The target was the DUF7683 domain-containing protein from Pseudomonas, with this sequence: MKHKIMGVVDGDDFATYETTLGIDGEALAKIMNWSQKEDHLYDYELSAAQIEALEKACSIELPRNLLLFLTSSN

The starting binder was a nanobody, with this sequence: QLQLVESGGGLVQAGGSLRLSCTASGSFNYHGWFRQGPGKEREFVAVIGRLFGTTYYVDSVKGRFTISRDNAKNTLYLQMNSLKSEDTAVYYCAAGEGPGSEYFEYWGKGTRVTVSS

Modelled complex:
Amino acid sequence: MKHKIMGVVDGDDFATYETTLGIDGEALAKIMNWSQKEDHLYDYELSAAQIEALEKACSIELPRNLLLFLTSSN
Amino acid sequence: QLQLVESGGGLVQAGGSLRLSCTASGSFNYHGWFRQGPGKEREFVAVIGRLFGTTYYVDSVKGRFTISRDNAKNTLYLQMNSLKSEDTAVYYCAAGEGPGSEYFEYWGKGTRVTVSS
Repeated sequence: MKHKIMGVVDGDDFATYETTLGIDGEALAKIMNWSQKEDHLYDYELSAAQIEALEKACSIELPRNLLLFLTSSN
Repeated sequence: QLQLVESGGGLVQAGGSLRLSCTASGSFNYHGWFRQGPGKEREFVAVIGRLFGTTYYVDSVKGRFTISRDNAKNTLYLQMNSLKSEDTAVYYCAAGEGPGSEYFEYWGKGTRVTVSS
């Protein structure tokens, strides 16, 4: 399972930023407050708190000038 | 008003291919396929998201099945290759907009796929 952060300029309908997260699935589920196995099937707009938690967990810097979404695939 | 109509089911020999179609009367955030085999509970098969086109498959079909969508036609496809007898099931098209606790709110009537050896 791959987890990606997609960044969208507000008002656009396509991503201009994409990065793959190197994160454990259980750690990601805690950050996202997922309670069911199927929760990964949705795309999620990230809150500021979730962005900070992901930056810390993955040791990365995420752009704050974009709307950021988490998407998962396999 | 929201309608999902599946087609493309049938009888096929193991190793063969089928393509299922699902025509929707509207646009949804999530579109997917589920199936129910004889004596089994309905199980997830595949989903595609509207925003980024990301796909997710159940492990048993990954590499053999491909979900795709034609947004202009509001039509979802499931290309099924290298079919096995365990793929025999009624296949359901499903769609949803909802939050995480309700993944799919709308369901088609299903199309039967039978894989013979």

The site combined a short helix carrying the target's Asp39, His40 and Leu41, a loop with Tyr42 and Asp43, and strands bearing Met6, Val8, Phe69 and Thr71. The binder's Phe52 lay against those strands, its Phe44, Val47 and Tyr56 gathered around the target's Leu41, and its backbone hydrogen-bonded to the target's terminal Asn74.

Residues are numbered sequentially along each chain, without an antibody scheme. Every structure and outcome here was a computational prediction, and none came from an assay.

The first step changed the binder's threonine 55 to histidine and tyrosine 56 to threonine. Thr55 had shared a backbone hydrogen bond with the target's Asn74, while Tyr56 had rested against Met1, His40, Leu41, Ser73 and Asn74. Computed binding went down, leaving the starting design as the current lead. No reliable pose emerged, though threonine was plausibly too short to replace the ring.

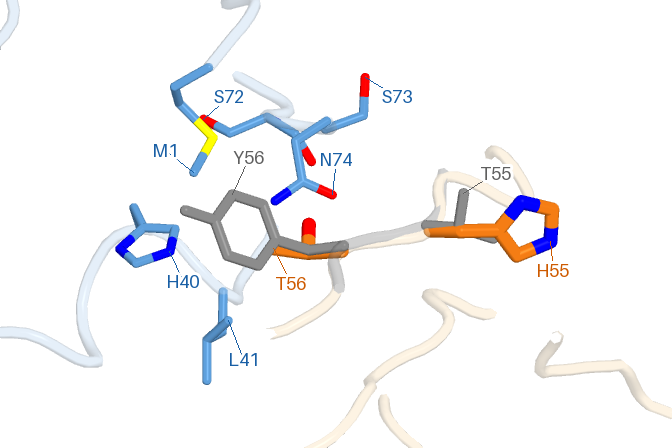
Tyrosine 56 to threonine and threonine 55 to histidine, with old side chains in gray, new ones in orange, and target residues including His40, Leu41 and Asn74 in blue. Here and below, any dashes link polar atoms that lie close in one sampled model; the text goes by what most predictions agree on, which may be fewer bonds.

The next step took threonine 55 to aspartate and glycine 100 to proline. Only Thr55 had held a steady contact, its bond to the target's Asn74. The pair was predicted to be tolerated, but was not kept. Asp55 merely grazed the target's Ser72 through Asn74 and Pro100 found no partner, suggesting that this backbone bond was dispensable.

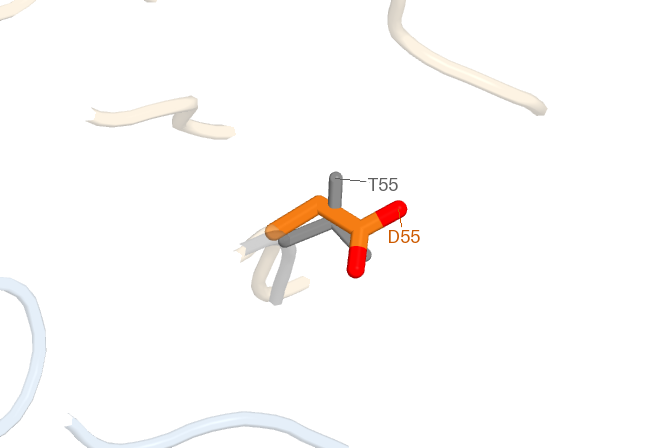
Threonine 55 to aspartate, with no target residue near enough to draw.

Then came valine 47 to tyrosine, phenylalanine 52 to arginine and tyrosine 103 to alanine. On the target, Val47 had touched Leu41, and Phe52 had covered Met6, Val8, Ala15, Asp43 and Phe69. Tyr103 had hydrogen-bonded to Gln36, Glu38, Asp39 and Tyr42. Predicted affinity fell sharply, and the binder could not be placed with confidence. Putting a charge on the largely hydrophobic patch under Phe52 was one possible cause.

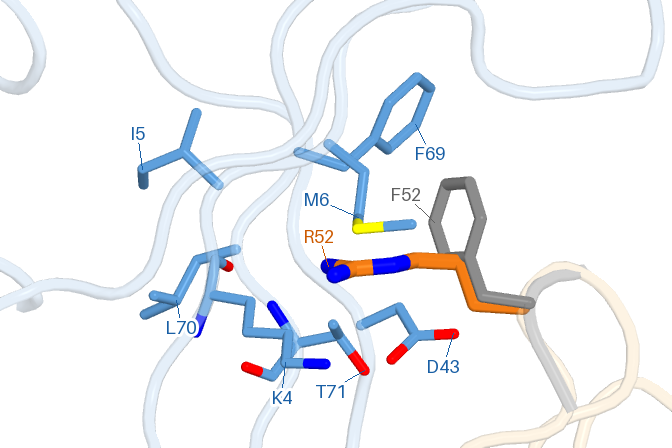
Phenylalanine 52 to arginine, laid onto the earlier pose beside the target's Met6, Asp43, Phe69 and Thr71.

The fourth step combined tyrosine 30 to valine, tyrosine 56 to methionine and glycine 98 to tryptophan. Tyr30 had leaned on the target's Tyr42 and bonded to the backbone of Asp43, Tyr56 had sat by His40 and Leu41, and Gly98 had skimmed Tyr42. Computed binding held about level, so the current lead stood. Val30 still met Tyr42, Met56 preserved the ring's contacts, and Trp98 reached Asp43 and Phe69. Those gains may have offset losses such as the bond from Tyr30.

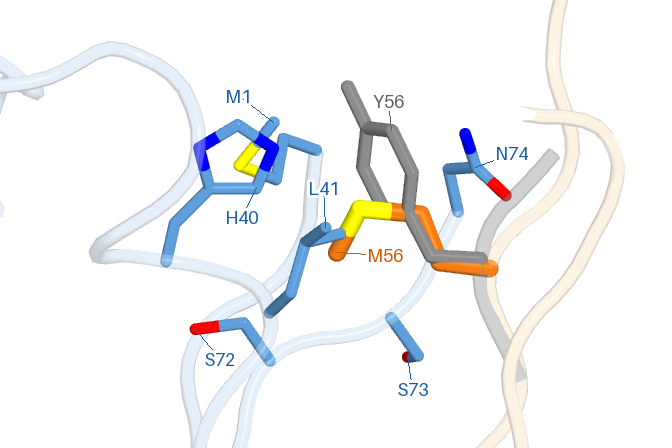
Tyrosine 56 to methionine among the target's Met1, His40, Leu41 and Asn74.

Leucine 51 to arginine was next paired with tyrosine 103 to glycine. Leu51 had only brushed the target's Asp43 and Phe69, whereas Tyr103 had made its hydrogen bonds around the helix. This was predicted to be advantageous, and both substitutions entered the current lead. Arg51 settled against Phe69, while Gly103 kept just a faint contact with Tyr42. Arginine's flat, charged end suits aromatic rings, which may have helped, and the bonds from Tyr103 were apparently not essential.

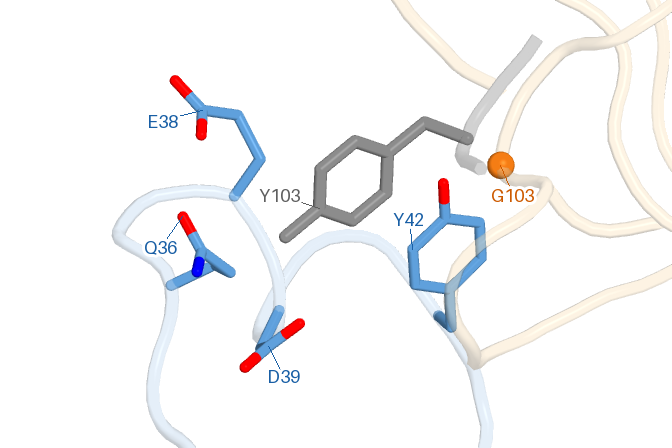
Tyrosine 103 to glycine beside the target's Gln36, Glu38, Asp39 and Tyr42.

The sixth step changed phenylalanine 52 to tryptophan, tyrosine 56 to serine and phenylalanine 104 to tryptophan. The old rings had contacted, respectively, the target's strand patch, the surface around Leu41, and Tyr42. The combination was expected to hurt. With no dependable pose, the reason remained a guess: the larger rings may have fitted poorly, or serine may have left a gap.

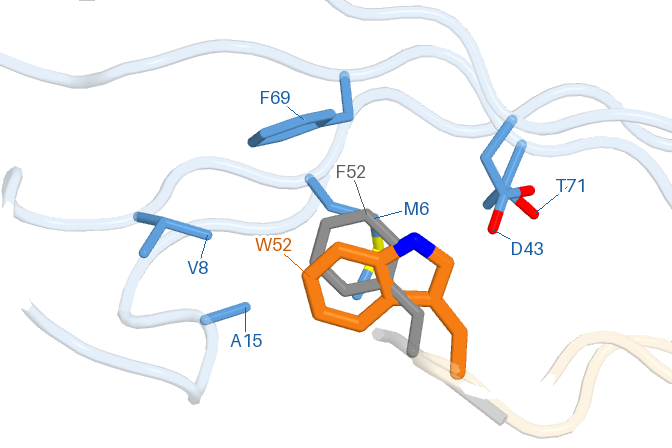
Phenylalanine 52 to tryptophan near the target's Met6, Val8, Ala15 and Phe69.

Tyrosine 30 to tryptophan and tyrosine 56 to leucine followed. Tyr30 had engaged the target's Tyr42 and Asp43, and Tyr56 had spanned the helix and both ends of the target chain. Computed binding went down steeply. The model gave no trustworthy arrangement, so contacts could not show whether the bulkier ring or the branched leucine mattered more.

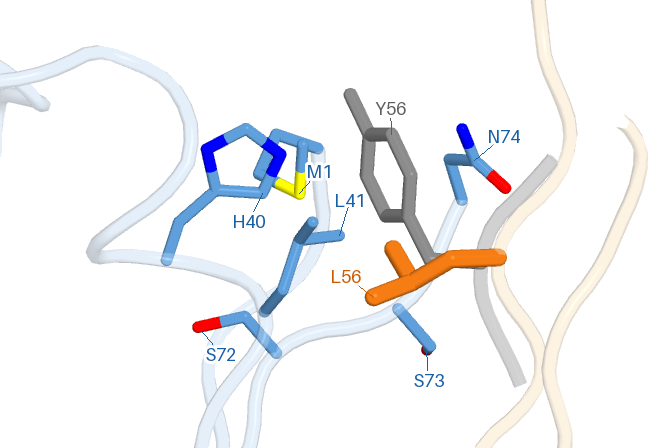
Tyrosine 56 to leucine with the target's Met1, His40, Leu41 and Ser73.

In the eighth step, tyrosine 56 to serine came with glycine 98 to valine. Tyr56 had occupied its place by the target's His40 and Leu41, and Gly98 had lightly touched Tyr42. Predicted affinity fell. Ser56 lost Met1 and His40 and scarcely reached Leu41 or the target's tail, while Val98 added nothing. Lost packing at position 56 was the likelier explanation.

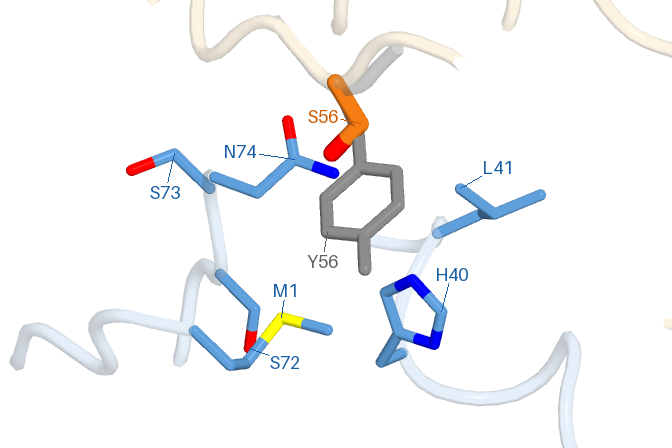
Tyrosine 56 to serine with the target's Met1, His40, Leu41 and Asn74.

Next were histidine 31 to methionine, threonine 54 to serine and proline 99 to serine. His31 had lacked a steady partner. Thr54 had hydrogen-bonded to the target's Thr71 and touched Ser73, and Pro99 had rested on Tyr42 and Tyr44. Predicted affinity hardly moved, and none was retained. Ser54 kept the Thr71 bond, suggesting that a hydroxyl sufficed. Met31 and Ser99 made no lasting contact, but the binder's Thr55 gained backbone bonds to Ser73 and Asn74, perhaps in compensation.

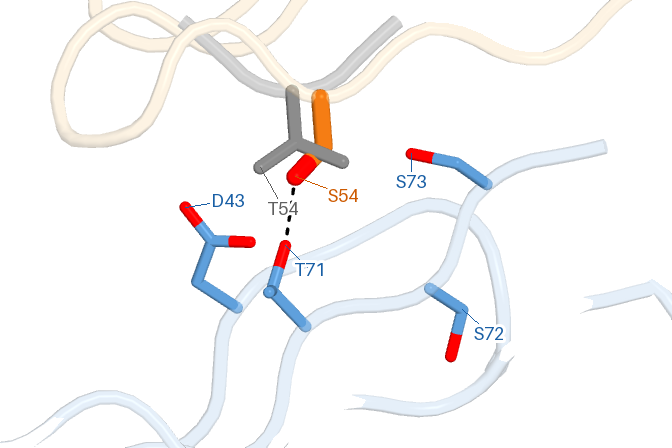
Threonine 54 to serine near the target's Asp43, Thr71 and Ser73.

The tenth step joined tyrosine 30 to lysine with threonine 54 to serine. Tyr30 had contacted the target's Tyr42 and Asp43, and Thr54 its Thr71 and Ser73. Computed binding went up, and both were carried forward. Lys30 only grazed Leu41, and Ser54 again bonded to Thr71. Elsewhere, the binder's Ser101 picked up the target's Gln36 and Asp39, and Thr55 bonded to Asn74. The benefit may have come from this resettling, since the substituted residues' own contacts did not explain it.

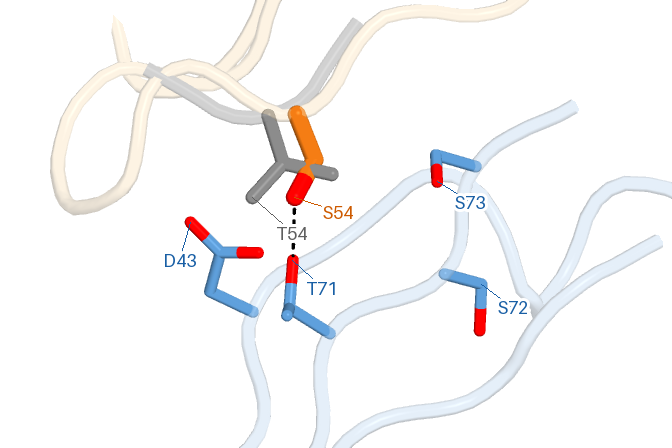
Threonine 54 to serine alongside the target's Thr71, Ser72 and Ser73.

Lysine 30 to asparagine was then tried with glutamate 102 to proline. Lys30 had just reached the target's Leu41, and Glu102 had no steady contact in this lead. The pair was predicted to be severely damaging, and no convincing pose was found. Such sparse contacts could not account for that, although proline might have distorted the binder's long third loop.

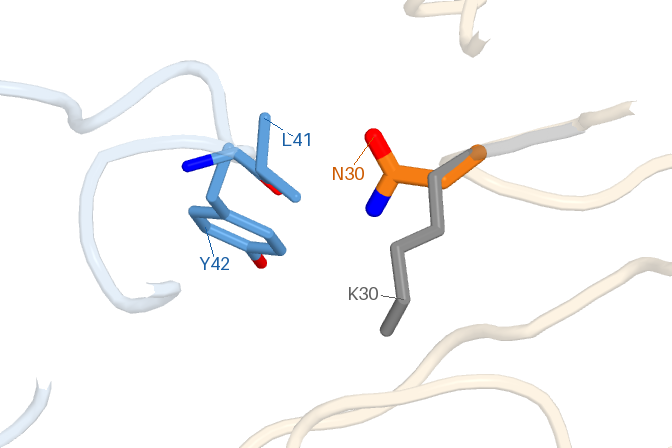
Lysine 30 to asparagine, laid onto the earlier pose by the target's Leu41 and Tyr42.

The twelfth step took arginine 51 to glutamine, glycine 98 to tyrosine and proline 99 to isoleucine. Arg51 had lain on the target's Phe69, Gly98 had skimmed Tyr42, and Pro99 had met Tyr42 and Tyr44. A large fall in predicted affinity followed, with the binder's placement left uncertain. Replacing neighboring glycine and proline residues could have reshaped the loop, and losing the arginine may have added to the cost.

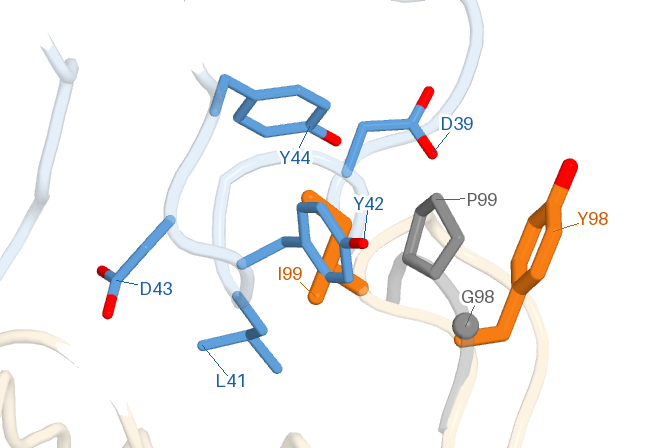
Proline 99 to isoleucine and glycine 98 to tyrosine, laid onto the earlier pose near the target's Tyr42, Asp43 and Tyr44.

Then tyrosine 56 went to aspartate and serine 101 to lysine. Tyr56 had pressed against the target's Met1, His40, Leu41 and Asn74, while Ser101 had touched Gln36 and hydrogen-bonded to Asp39. These substitutions were expected to hurt badly. There was no reliable structure to inspect, but a short, charged aspartate seemed a poor match for methionine and leucine.

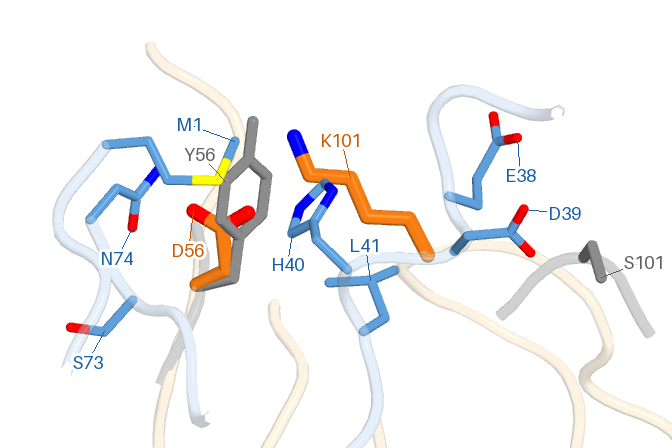
Tyrosine 56 to aspartate and serine 101 to lysine, laid onto the earlier pose with the target's Met1, Asp39, His40 and Leu41.

The fourteenth step changed asparagine 29 to tyrosine, glutamate 97 to threonine and glycine 100 to tyrosine. Asn29 had rested on the target's Tyr42. The other two had brushed it, with Gly100 also near Glu38, Asp39 and Leu41. Computed binding went down. None of the new residues held a steady contact, and although the binder's Lys30 gained Tyr42, Pro99 lost it. The added bulk may have displaced the loops.

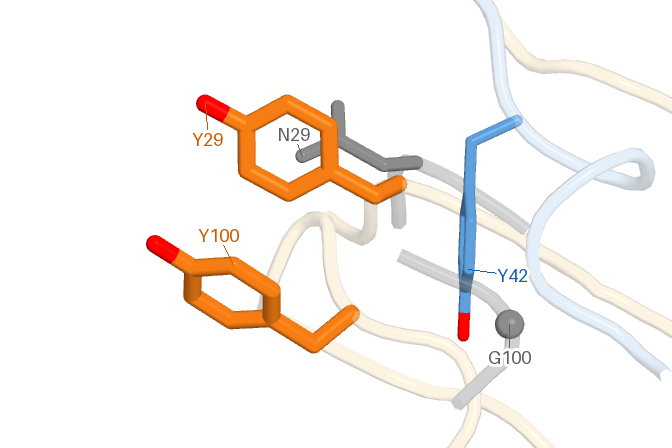
Glycine 100 to tyrosine and asparagine 29 to tyrosine near the target's Tyr42, with the old binder laid onto the new pose.

Tyrosine 56 to threonine and proline 99 to isoleucine came next. Tyr56 had touched the target's Met1, His40, Leu41 and Asn74, and Pro99 its Tyr42 and Tyr44. This was predicted to be damaging. Thr56 retained only Leu41 and Ile99 only Tyr44, while the binder's Ser101 lost Gln36 and a bond to Asp39. Thinner packing in both regions probably contributed.

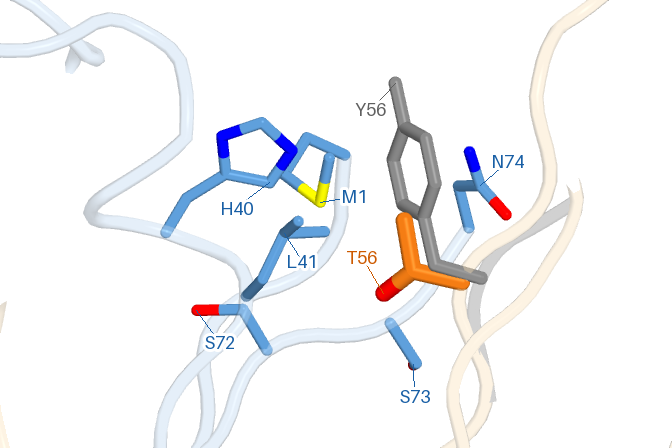
Tyrosine 56 to threonine beside the target's Met1, His40, Leu41 and Asn74.

The sixteenth step brought glycine 49 to serine, glycine 96 to arginine and proline 99 to tyrosine. Gly49 had scarcely reached the target's Asp43, Gly96 had lacked a partner, and Pro99 had sat on Tyr42 and Tyr44. Predicted affinity rose greatly, and all three joined the current lead.

Ser49 now hydrogen-bonded to Asp43, Arg96 lay against Tyr42, and Tyr99 covered Asp43 and Phe69. The binder's Lys30 formed a salt bridge with Asp43 and bonded to the backbone of Leu41. Its Arg51 moved off Phe69 and, like Arg50, paired with the target's Asp13. Better partners for the two aspartates offered a likely reason, though no single substitution could be credited.

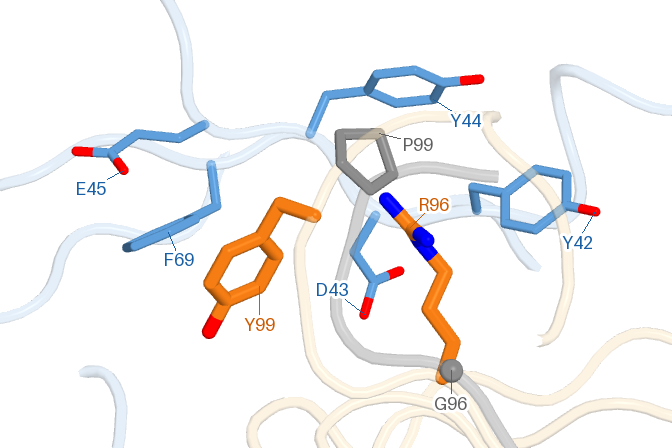
Proline 99 to tyrosine and glycine 96 to arginine by the target's Tyr42, Asp43 and Phe69, with the old binder laid onto the new pose.

Serine 101 to glycine was then combined with glutamate 102 to proline. Ser101 had contacted the target's Asp39, Tyr42 and Tyr44, while Glu102 had no steady partner. Computed binding was essentially unchanged, and the current lead stayed. Both new residues touched the target only lightly, but a new backbone bond from the binder's Gly103 to Tyr42 may have compensated. Proline at position 102 was thus not predicted to hurt in every setting.

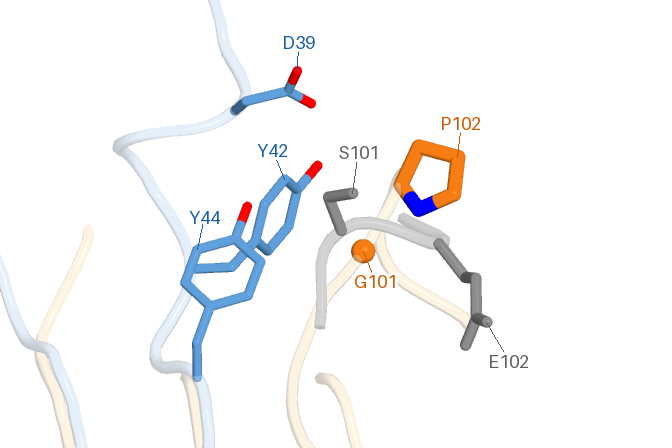
Serine 101 to glycine and glutamate 102 to proline with the target's Asp39, Tyr42 and Tyr44.

Another step changed arginine 50 to lysine and arginine 51 to phenylalanine. Both arginines had formed salt bridges with the target's Asp13, and Arg51 had also touched Val8 and bonded to the backbone of Asp12 and Asp13. Computed binding went far down. Lys50 held no steady contact, Phe51 only grazed Asp13, and the binder's Phe52 lost Val8 and Ala15. The arginines had probably both gripped the acidic loop and helped seat their aromatic neighbor.

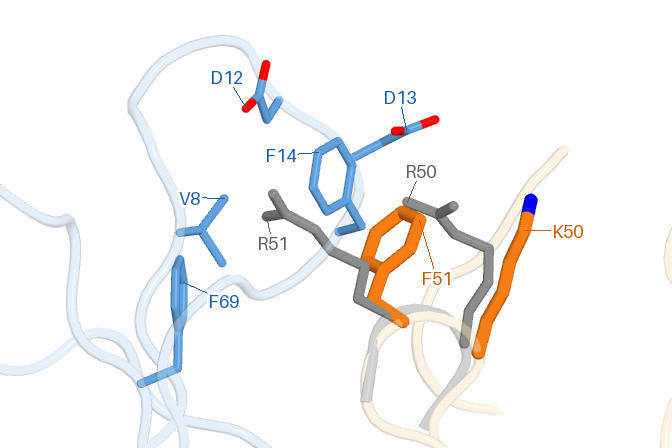
Arginine 51 to phenylalanine and arginine 50 to lysine near the target's Val8, Asp12 and Asp13.

The best design overall came from the sixteenth step, with predicted binding far above that of the start. It had acquired Lys30, Ser49, Arg51, Ser54, Arg96, Tyr99 and Gly103, giving this sequence: QLQLVESGGGLVQAGGSLRLSCTASGSFNKHGWFRQGPGKEREFVAVISRRFGSTYYVDSVKGRFTISRDNAKNTLYLQMNSLKSEDTAVYYCAAREGYGSEGFEYWGKGTRVTVSS

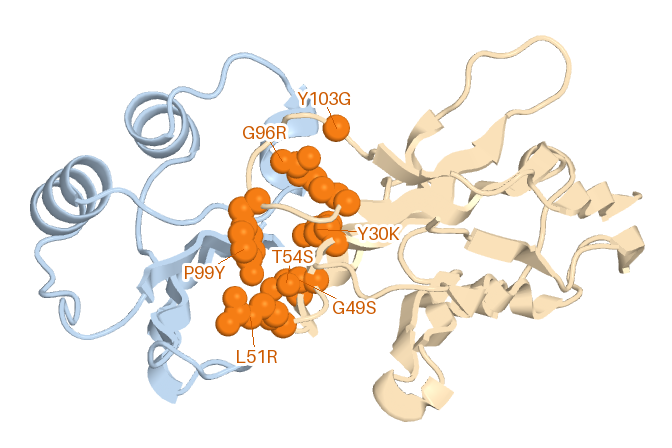
The whole final complex, with the target in pale blue, the binder in pale orange, and side chains that differ from the start as orange spheres.

For this target, the predictions favored two hydrophobic anchors with charged and polar support. One anchor was the binder's Phe52, on the target's Met6, Val8, Ala15 and Phe69. The other was Tyr56, which joined Phe44 and Val47 around the target's Leu41. Methionine was its only replacement in a variant predicted to be tolerated.

The favored support placed arginines at binder positions 50 and 51 opposite the target's Asp13, and a lysine at 30, a small hydroxyl at 49 and an aromatic ring at 99 around its Asp43. The binder's Arg96 and Phe104 offered broad surfaces to the target's Tyr42, and either serine or threonine at 54 could bond to Thr71.

The predictions argued against short or branched residues at binder position 56, against arginine or tryptophan at 52, and against giving up the arginine pair, although each warning came from substitutions made in combination. Above all, they favored keeping both hydrophobic patches covered while giving the target's Asp13 and Asp43 positively charged and hydrogen-bonding partners.